# Designing a nanobody against a clostridial NatK-like domain

The target is the sensor histidine kinase NatK-like C-terminal domain-containing protein from Clostridium.

Target sequence, possibly a single domain of the protein: MDNNDIESAEKYLKKITKSVESLNLKVNTGNPFADAVISEKYNICINKNIEFKCNVKIPPNFKIDPFDLCILLANALDNAIEASDKIAQKNMLKFIHIRTILNKSFIIFEIKNSILGYLSENNLTTSKDDASNHGLGLLIIKNTANKYLGTTYIETSENLFTLNIMLQT

Starting nanobody, numbered sequentially along the chain: QVQLQESGGGLVQPGGSLRLSCAASGSISSLILVGWYRQVPGKERELVATIFRGGNTFFADSARGRFTISRGNAKNTVYLQMNNLKPEDTAVYYCWSQSGYEPSDQTWGQGTQVTVSS

The predicted pose of the binder on its target:
Amino acid sequence: MDNNDIESAEKYLKKITKSVESLNLKVNTGNPFADAVISEKYNICINKNIEFKCNVKIPPNFKIDPFDLCILLANALDNAIEASDKIAQKNMLKFIHIRTILNKSFIIFEIKNSILGYLSENNLTTSKDDASNHGLGLLIIKNTANKYLGTTYIETSENLFTLNIMLQT
Amino acid sequence: QVQLQESGGGLVQPGGSLRLSCAASGSISSLILVGWYRQVPGKERELVATIFRGGNTFFADSARGRFTISRGNAKNTVYLQMNNLKPEDTAVYYCWSQSGYEPSDQTWGQGTQVTVSS
Repeated sequence: MDNNDIESAEKYLKKITKSVESLNLKVNTGNPFADAVISEKYNICINKNIEFKCNVKIPPNFKIDPFDLCILLANALDNAIEASDKIAQKNMLKFIHIRTILNKSFIIFEIKNSILGYLSENNLTTSKDDASNHGLGLLIIKNTANKYLGTTYIETSENLFTLNIMLQT
Repeated sequence: QVQLQESGGGLVQPGGSLRLSCAASGSISSLILVGWYRQVPGKERELVATIFRGGNTFFADSARGRFTISRGNAKNTVYLQMNNLKPEDTAVYYCWSQSGYEPSDQTWGQGTQVTVSS
């Protein structure tokens, strides 16, 4: 079972090579842990025909535990991918755009994604499928942000969902 | 380009309260963040409180539990209510906003002096 994976190793190597090429061309945040997570999620977006844009810059002196950073970004991008992937209509653009807002006091990660229709307050709070990662992922993000004296903020409009994760530096 | 004007500073005794106001020349609803920084002479400006466009608030540790931030519905105004003031709160308080994603999208007010002394 562990030794019959030569084909799996070759596929894994191809994934790594493709991720490195994406990192060199599209994802260069200044933080290697963020680069790795974002590249992985970018590859998933390609496979799901989701347009992905990244304008993330992380200052080299930003003090965040690499595990916490990975948890924040992975959960945020997974939620965005799940929501965008639910769009069945061929005429609707599926997209995710992650970017940062920086100053000396804080960093904000802003993750925008397409959604099917609009989320009302009731849909945001009651239509959450508790069996899915979506609700748990947002709780994990909020708890991790609080660890850095931060907060989260959600905006919705027509076909757009925006998650802001604010951390103190 | 939104312009910000602070008011409400002054001299107050320890344990007292002040309410700072920040008037914006345009709609606050177009700004991602609006809030307050303060600066003690010889030190860098530090964040005190901010409010997101949707109403969520964020406070520095030094302000939690003593300060609140709010905005007027029909006004272009943001308020900082400061209670149980301490001498350490003595500073120039600046209204500040972030309208976009770049450092150049920040706007600062001229500042208002808050002095807490017995």

All structures and binding changes described here are computational predictions, not experimental observations.

1. L33I, in the nanobody's CDR1, lowers predicted affinity relative to the starting design. Neither sequence can be placed on the target with confidence, so there are no reliable contacts to explain the difference. The start remains the incumbent.

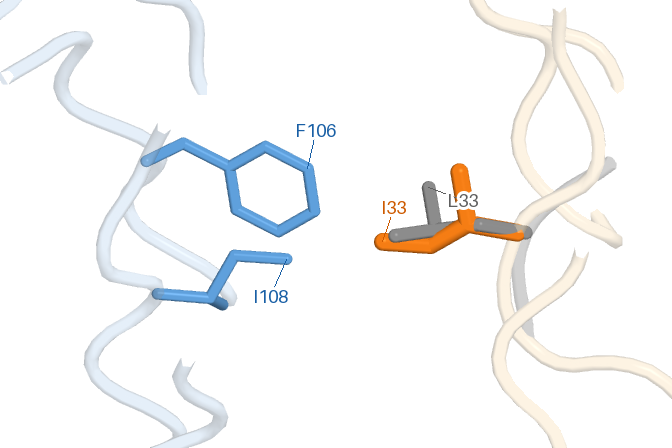
L33I near target Phe106 and Ile108, with the old side chain in gray, the new one in orange and target residues in blue. Throughout, dashed lines are the polar contacts of just the one model drawn; some don't hold up in repeat predictions, and the text doesn't count them.

2. L33W/R53F gives a poorer predicted binder than the start. It puts aromatic rings into CDR1 and CDR2 and removes a positive charge, but the binding mode stays uncertain, and neither change can be blamed individually. Both are dropped.

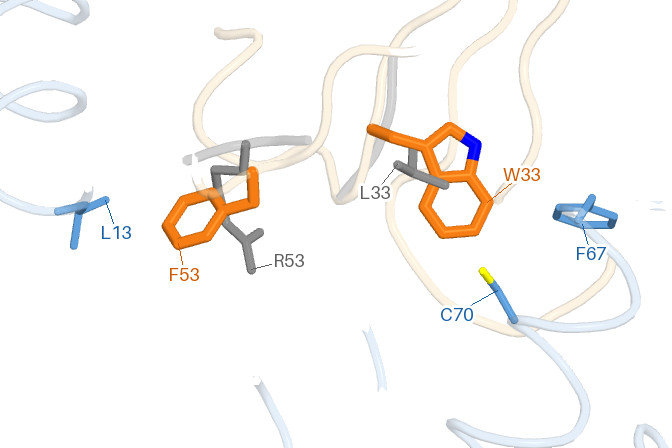
L33W/R53F near target Leu13, Phe67 and Cys70, with the old binder laid onto the new pose.

3. With Y101N in CDR3, the predicted effect is negative. A small neutral amide replaces the aromatic ring, and the nanobody still has no well-defined position from which to read a cause. The incumbent stands.

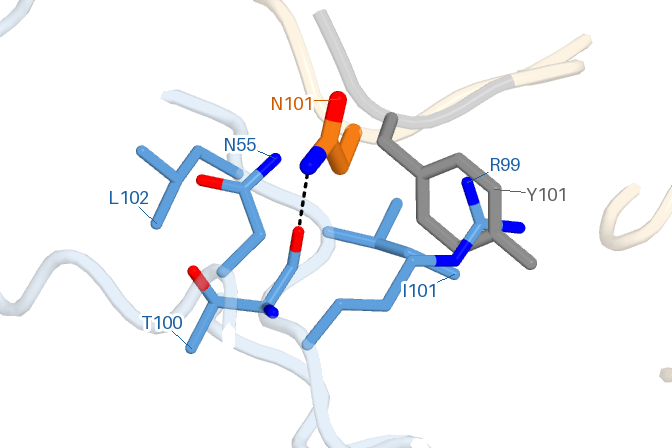
Y101N near target Asn55, Arg99, Thr100, Ile101 and Leu102, with the old binder laid onto the new pose.

4. Y101E improves predicted binding. A credible complex now emerges, with the nanobody against the target's β-strands. Binder Glu101 packs against target Arg99 and forms a salt bridge with it, hydrogen-bonds to target Asn55, and pairs backbone to backbone with target Leu102. Since neither tyrosine nor asparagine gave a defined complex, a negative charge that reaches the arginine is probably what anchors the loop. This design becomes the incumbent.

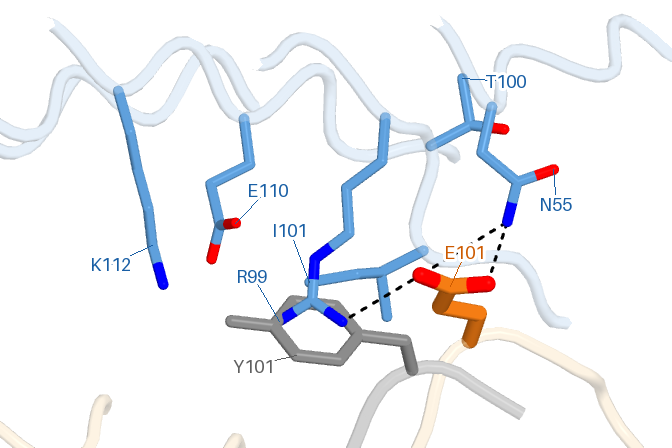
Y101E with target Asn55, Arg99, Thr100, Ile101, Glu110 and Lys112.

5. E102D/Q106E, both in CDR3, is far inferior to the incumbent by the score. Before the changes, binder Glu102 forms a salt bridge with target Lys57, and binder Gln106 rests against target Asn103. Afterwards the complex can no longer be modelled reliably. The shorter aspartate may fail to reach the lysine, but this design cannot separate that from the added charge at 106. The pair is discarded.

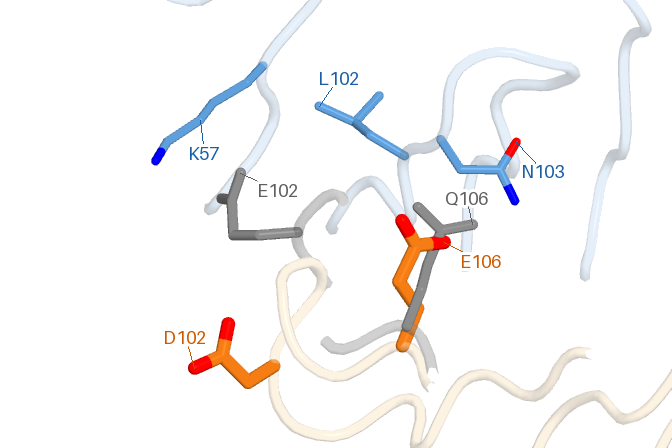
E102D/Q106E laid onto the earlier design's pose, near target Lys57, Leu102 and Asn103.

6. Predicted affinity is lower with F58L/E101D. In CDR2, binder Phe58 lies across target Leu149, Gly150, Thr151, Met166 and Gln168. Leucine gives up Leu149 and Thr151 while picking up target Phe106. Binder Asp101 keeps the backbone pairing with target Leu102 and touches target Ile101, but loses both Arg99 and Asn55, which suggests that reach matters as well as charge. Either change could be responsible, and new contacts from binder Leu47, Asn56 and Phe59 do not compensate. The Y101E design stays.

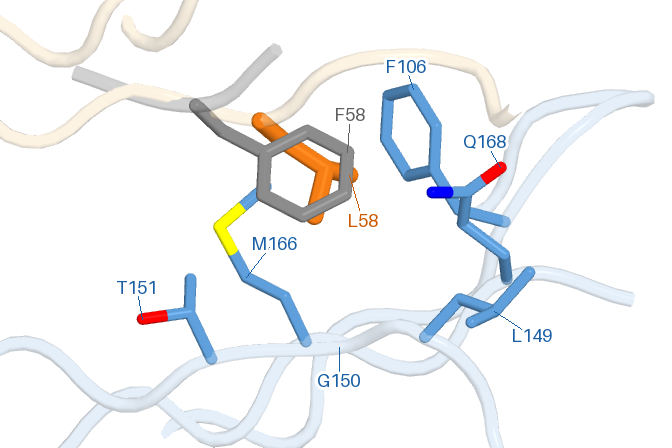
F58L with target Phe106, Leu149, Gly150, Thr151, Met166 and Gln168.

7. G54T/Q98R sharply reduces predicted binding. In the incumbent, the backbone of CDR2 Gly54 hydrogen-bonds to target Tyr153 and Glu155, while CDR3 Gln98 hydrogen-bonds to target Asn103 and the backbone of Leu102. The variant has no dependable placement. A branched threonine could distort the CDR2 turn, and arginine may be too long to replace the amide, although neither idea is tested alone. Neither change is kept.

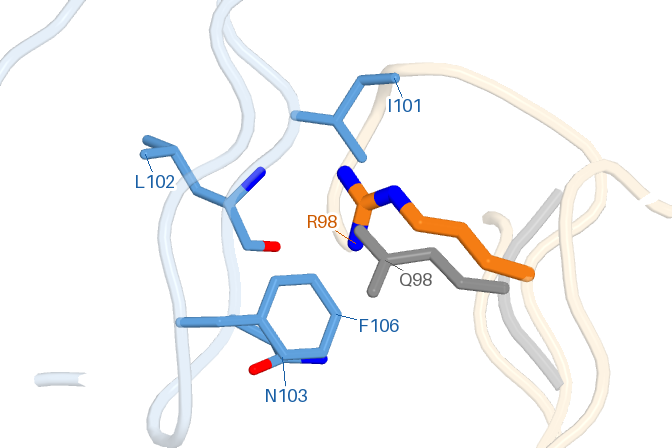
Q98R laid onto the earlier design's pose, near target Ile101, Leu102, Asn103 and Phe106.

8. F52Y/N56W, both in CDR2, makes a much better predicted binder. Binder Phe52 lay against target Ile108, Tyr153 and Met166. Tyr52 instead packs against target Ile101, Ile108 and Asn164, and gains hydrogen bonds to Glu110 and Asn164. Binder Asn56 touched only target Tyr153, whereas Trp56 spreads over Ile108, Thr151, Thr152, Tyr153, Asn164 and Met166 and hydrogen-bonds to Thr151. Nearby, binder Phe58 trades target Thr151 for Phe106 and Ile108, and binder Leu33 loses Ile108. Large rings with polar groups seem well suited to this mixed hydrophobic and polar sheet, though the credit belongs to the pair. Both changes join Y101E in the new incumbent.

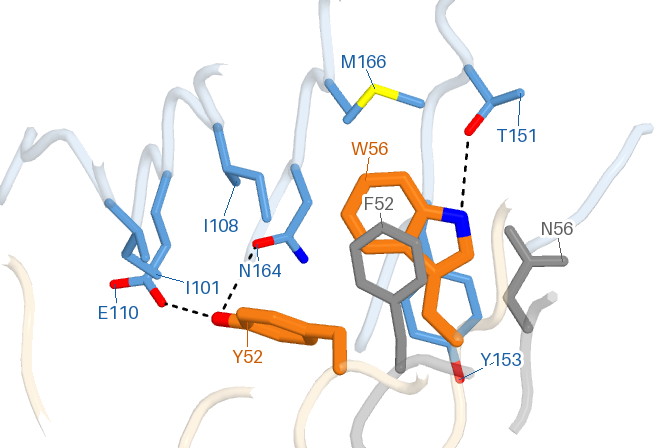
F52Y/N56W with target Ile101, Ile108, Glu110, Thr151, Tyr153, Asn164 and Met166.

9. For W96R/E101S, the predicted effect is strongly negative. Binder Trp96, at the base of CDR3, had packed against target Asn103 and Phe106, and binder Glu101 had held target Arg99 and Asn55. With both replaced, the model no longer settles on a complex. Arginine is a poor substitute for a broad ring and serine cannot form the salt bridge, so either loss might suffice. The incumbent is retained.

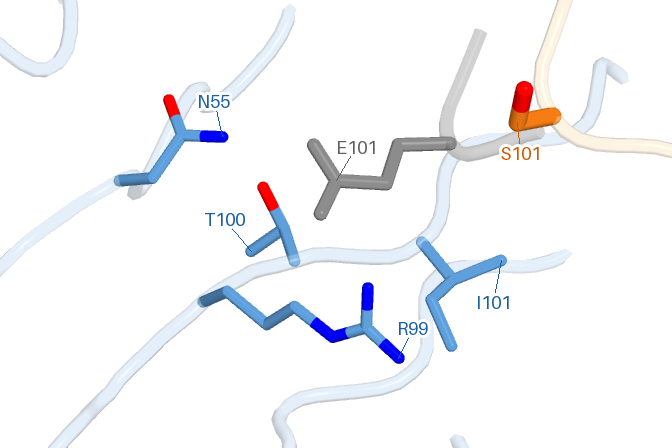
E101S laid onto the earlier design's pose, near target Asn55, Arg99, Thr100 and Ile101.

10. L33F leaves predicted affinity much lower. Binder Leu33 touches only target Phe106, and the ring extends that to Ile108 and Met166. Binder Thr50 also gains target Phe106, and binder Arg53 a salt bridge with target Glu110. However, framework Tyr37 loses its hydrogen bond to target Asn103, framework Glu44 its salt bridge with target Lys104, and binder Trp56 its contact with target Ile108. The larger side chain may improve local packing at the cost of unseating its neighbours. The incumbent keeps Leu33.

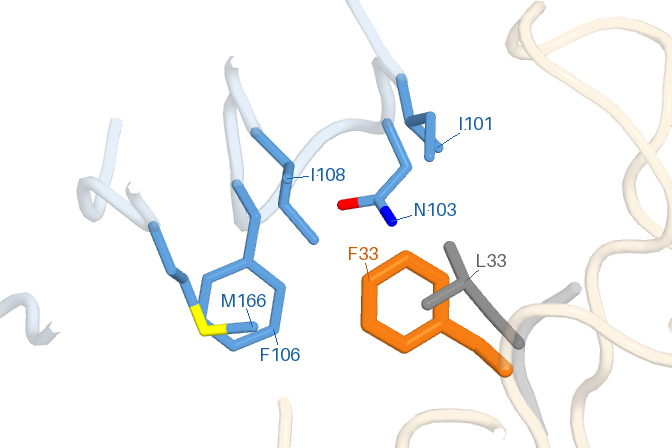
L33F with target Ile101, Asn103, Phe106, Ile108 and Met166.

11. L33F/Q106E is superior to the incumbent by the score. Binder Phe33 covers target Phe106 and Ile108. Binder Gln106 only grazed target Asn103, but Glu106 packs against it and hydrogen-bonds to the backbone of target Lys104. Binder Tyr37 and Glu44 lose the same polar contacts as in design 10, although Tyr37 now leans on target Lys104. Binder Tyr52 gives up its bond to target Glu110 and gains packing with Tyr153 and Met166.

The only difference from design 10 is Q106E, so that change turns the result around when Phe33 is present, perhaps by securing the target's Lys104 loop from another side. Its failure alongside E102D in design 5 evidently did not rule it out. Q106E is never tested alone, which leaves Phe33's advantage over leucine unproven. Both changes are carried forward.

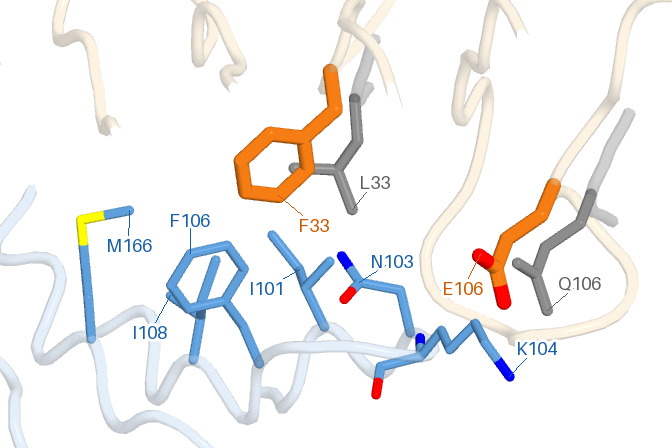
L33F/Q106E with target Ile101, Asn103, Lys104, Phe106, Ile108 and Met166.

12. Predicted binding is greatly reduced by F33Y. The binder's ring leaves target Phe106 and lies against Ile101 and Ile108. Binder Ile32 loses target Ile101, and binder Tyr52 loses target Ile108 and its hydrogen bond to Asn164. New bonds from binder Tyr37 to target Asn103 and from Tyr52 to target Glu155 do not make up for this. The added hydroxyl finds no partner and probably displaces the ring within this hydrophobic patch. Phe33 stays.

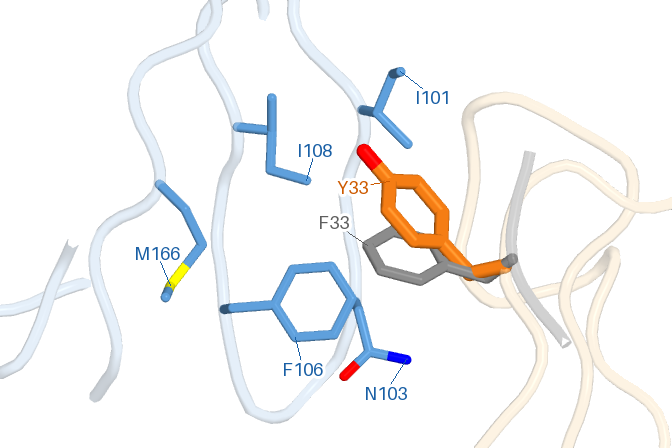
F33Y with target Ile101, Asn103, Phe106, Ile108 and Met166.

13. F33V yields a far poorer predicted binder. Valine scarcely reaches target Phe106 and misses Ile108 altogether. Binder Leu47 also loses target Phe106, and binder Arg53 its salt bridge with target Glu110, while binder Tyr37, Trp56 and Phe58 adjust their contacts. The small side chain appears to leave the patch underfilled, and the incumbent is unchanged.

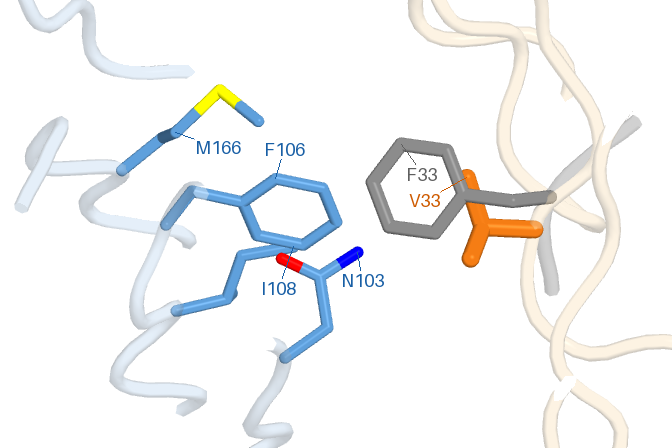
F33V with target Asn103, Phe106, Ile108 and Met166.

14. F33K/Y52F is markedly inferior by the score. Lysine puts a charge where binder Phe33 met target Phe106 and Ile108, and phenylalanine at 52 cannot keep the tyrosine's hydrogen bond to target Asn164. No trustworthy complex remains. Earlier designs docked with Phe52, making the lysine the likelier culprit, but the changes are not separated. Both are dropped.

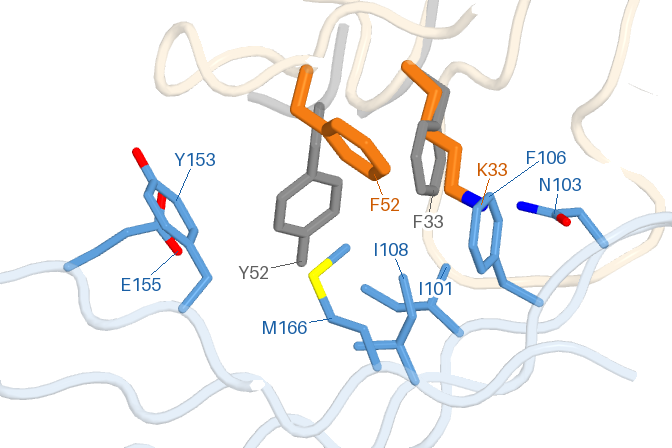
F33K/Y52F laid onto the earlier design's pose, near target Ile101, Asn103, Phe106, Ile108, Tyr153, Glu155 and Met166.

15. With T50V in CDR2, predicted affinity is lower. Binder Thr50 only brushes target Phe106, whereas valine, similar in shape but nonpolar, packs against it. Meanwhile binder Phe33 gains target Ile101 as binder Ile32 loses it, binder Tyr37 gains contacts with target Asn103 and Ser105, and binder Tyr52 loses target Tyr153 and Met166. Those losses may outweigh the local gain, but the contacts do not settle it. Thr50 is kept.

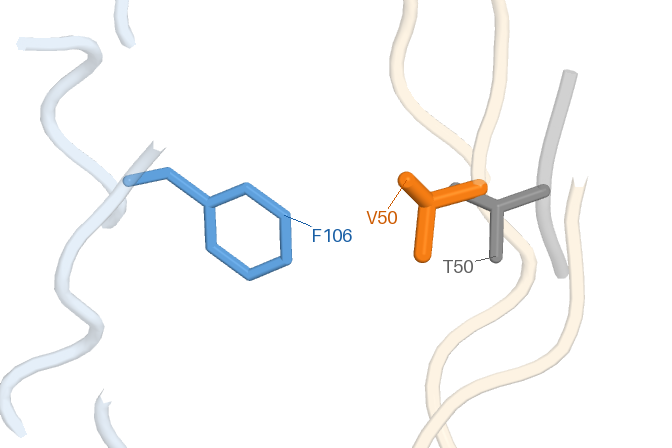
T50V with target Phe106.

The best design overall is design 11, carrying L33F/F52Y/N56W/Y101E/Q106E. It is a far better predicted binder than the start, and its interface is modelled with confidence.

Final nanobody: QVQLQESGGGLVQPGGSLRLSCAASGSISSLIFVGWYRQVPGKERELVATIYRGGWTFFADSARGRFTISRGNAKNTVYLQMNNLKPEDTAVYYCWSQSGEEPSDETWGQGTQVTVSS

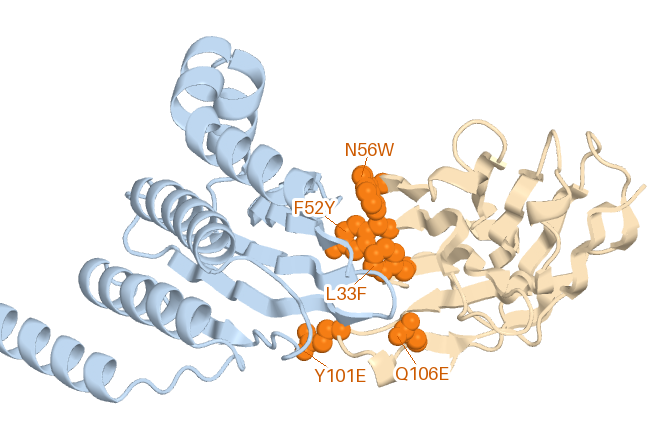
The final complex, with the target in pale blue, the binder in pale orange and the side chains that differ from the start as orange spheres.

The predictions favor a binder that covers the target's sheet with aromatic side chains and secures its edges with polar ones. Binder Phe33, Leu47 and Phe58 gather around target Phe106, while binder Tyr52 and Trp56 together cover target Ile108, Thr151, Tyr153 and Met166, with Tyr52 bonding to Asn164. Binder Arg53 pairs with target Glu110 and Glu155, and Gly54 offers its backbone to target Tyr153.

In CDR3, the clearest preference is for glutamate at 101, long enough to reach target Arg99 and Asn55. Binder Glu102 meets target Lys57, and binder Trp96, Gln98 and Glu106 hold the target's Leu102 to Lys104 stretch. Phe33 is favored only in the company of Glu106.

The predictions argue against tyrosine or valine at binder position 33 and valine at 50. On the weaker evidence of paired changes, they also disfavor a charge at 33, shorter acids at 101 and 102, and replacing Gly54, Phe58, Trp96 or Gln98. Extra packing at one position does not guarantee better predicted binding, particularly when neighbouring contacts are lost.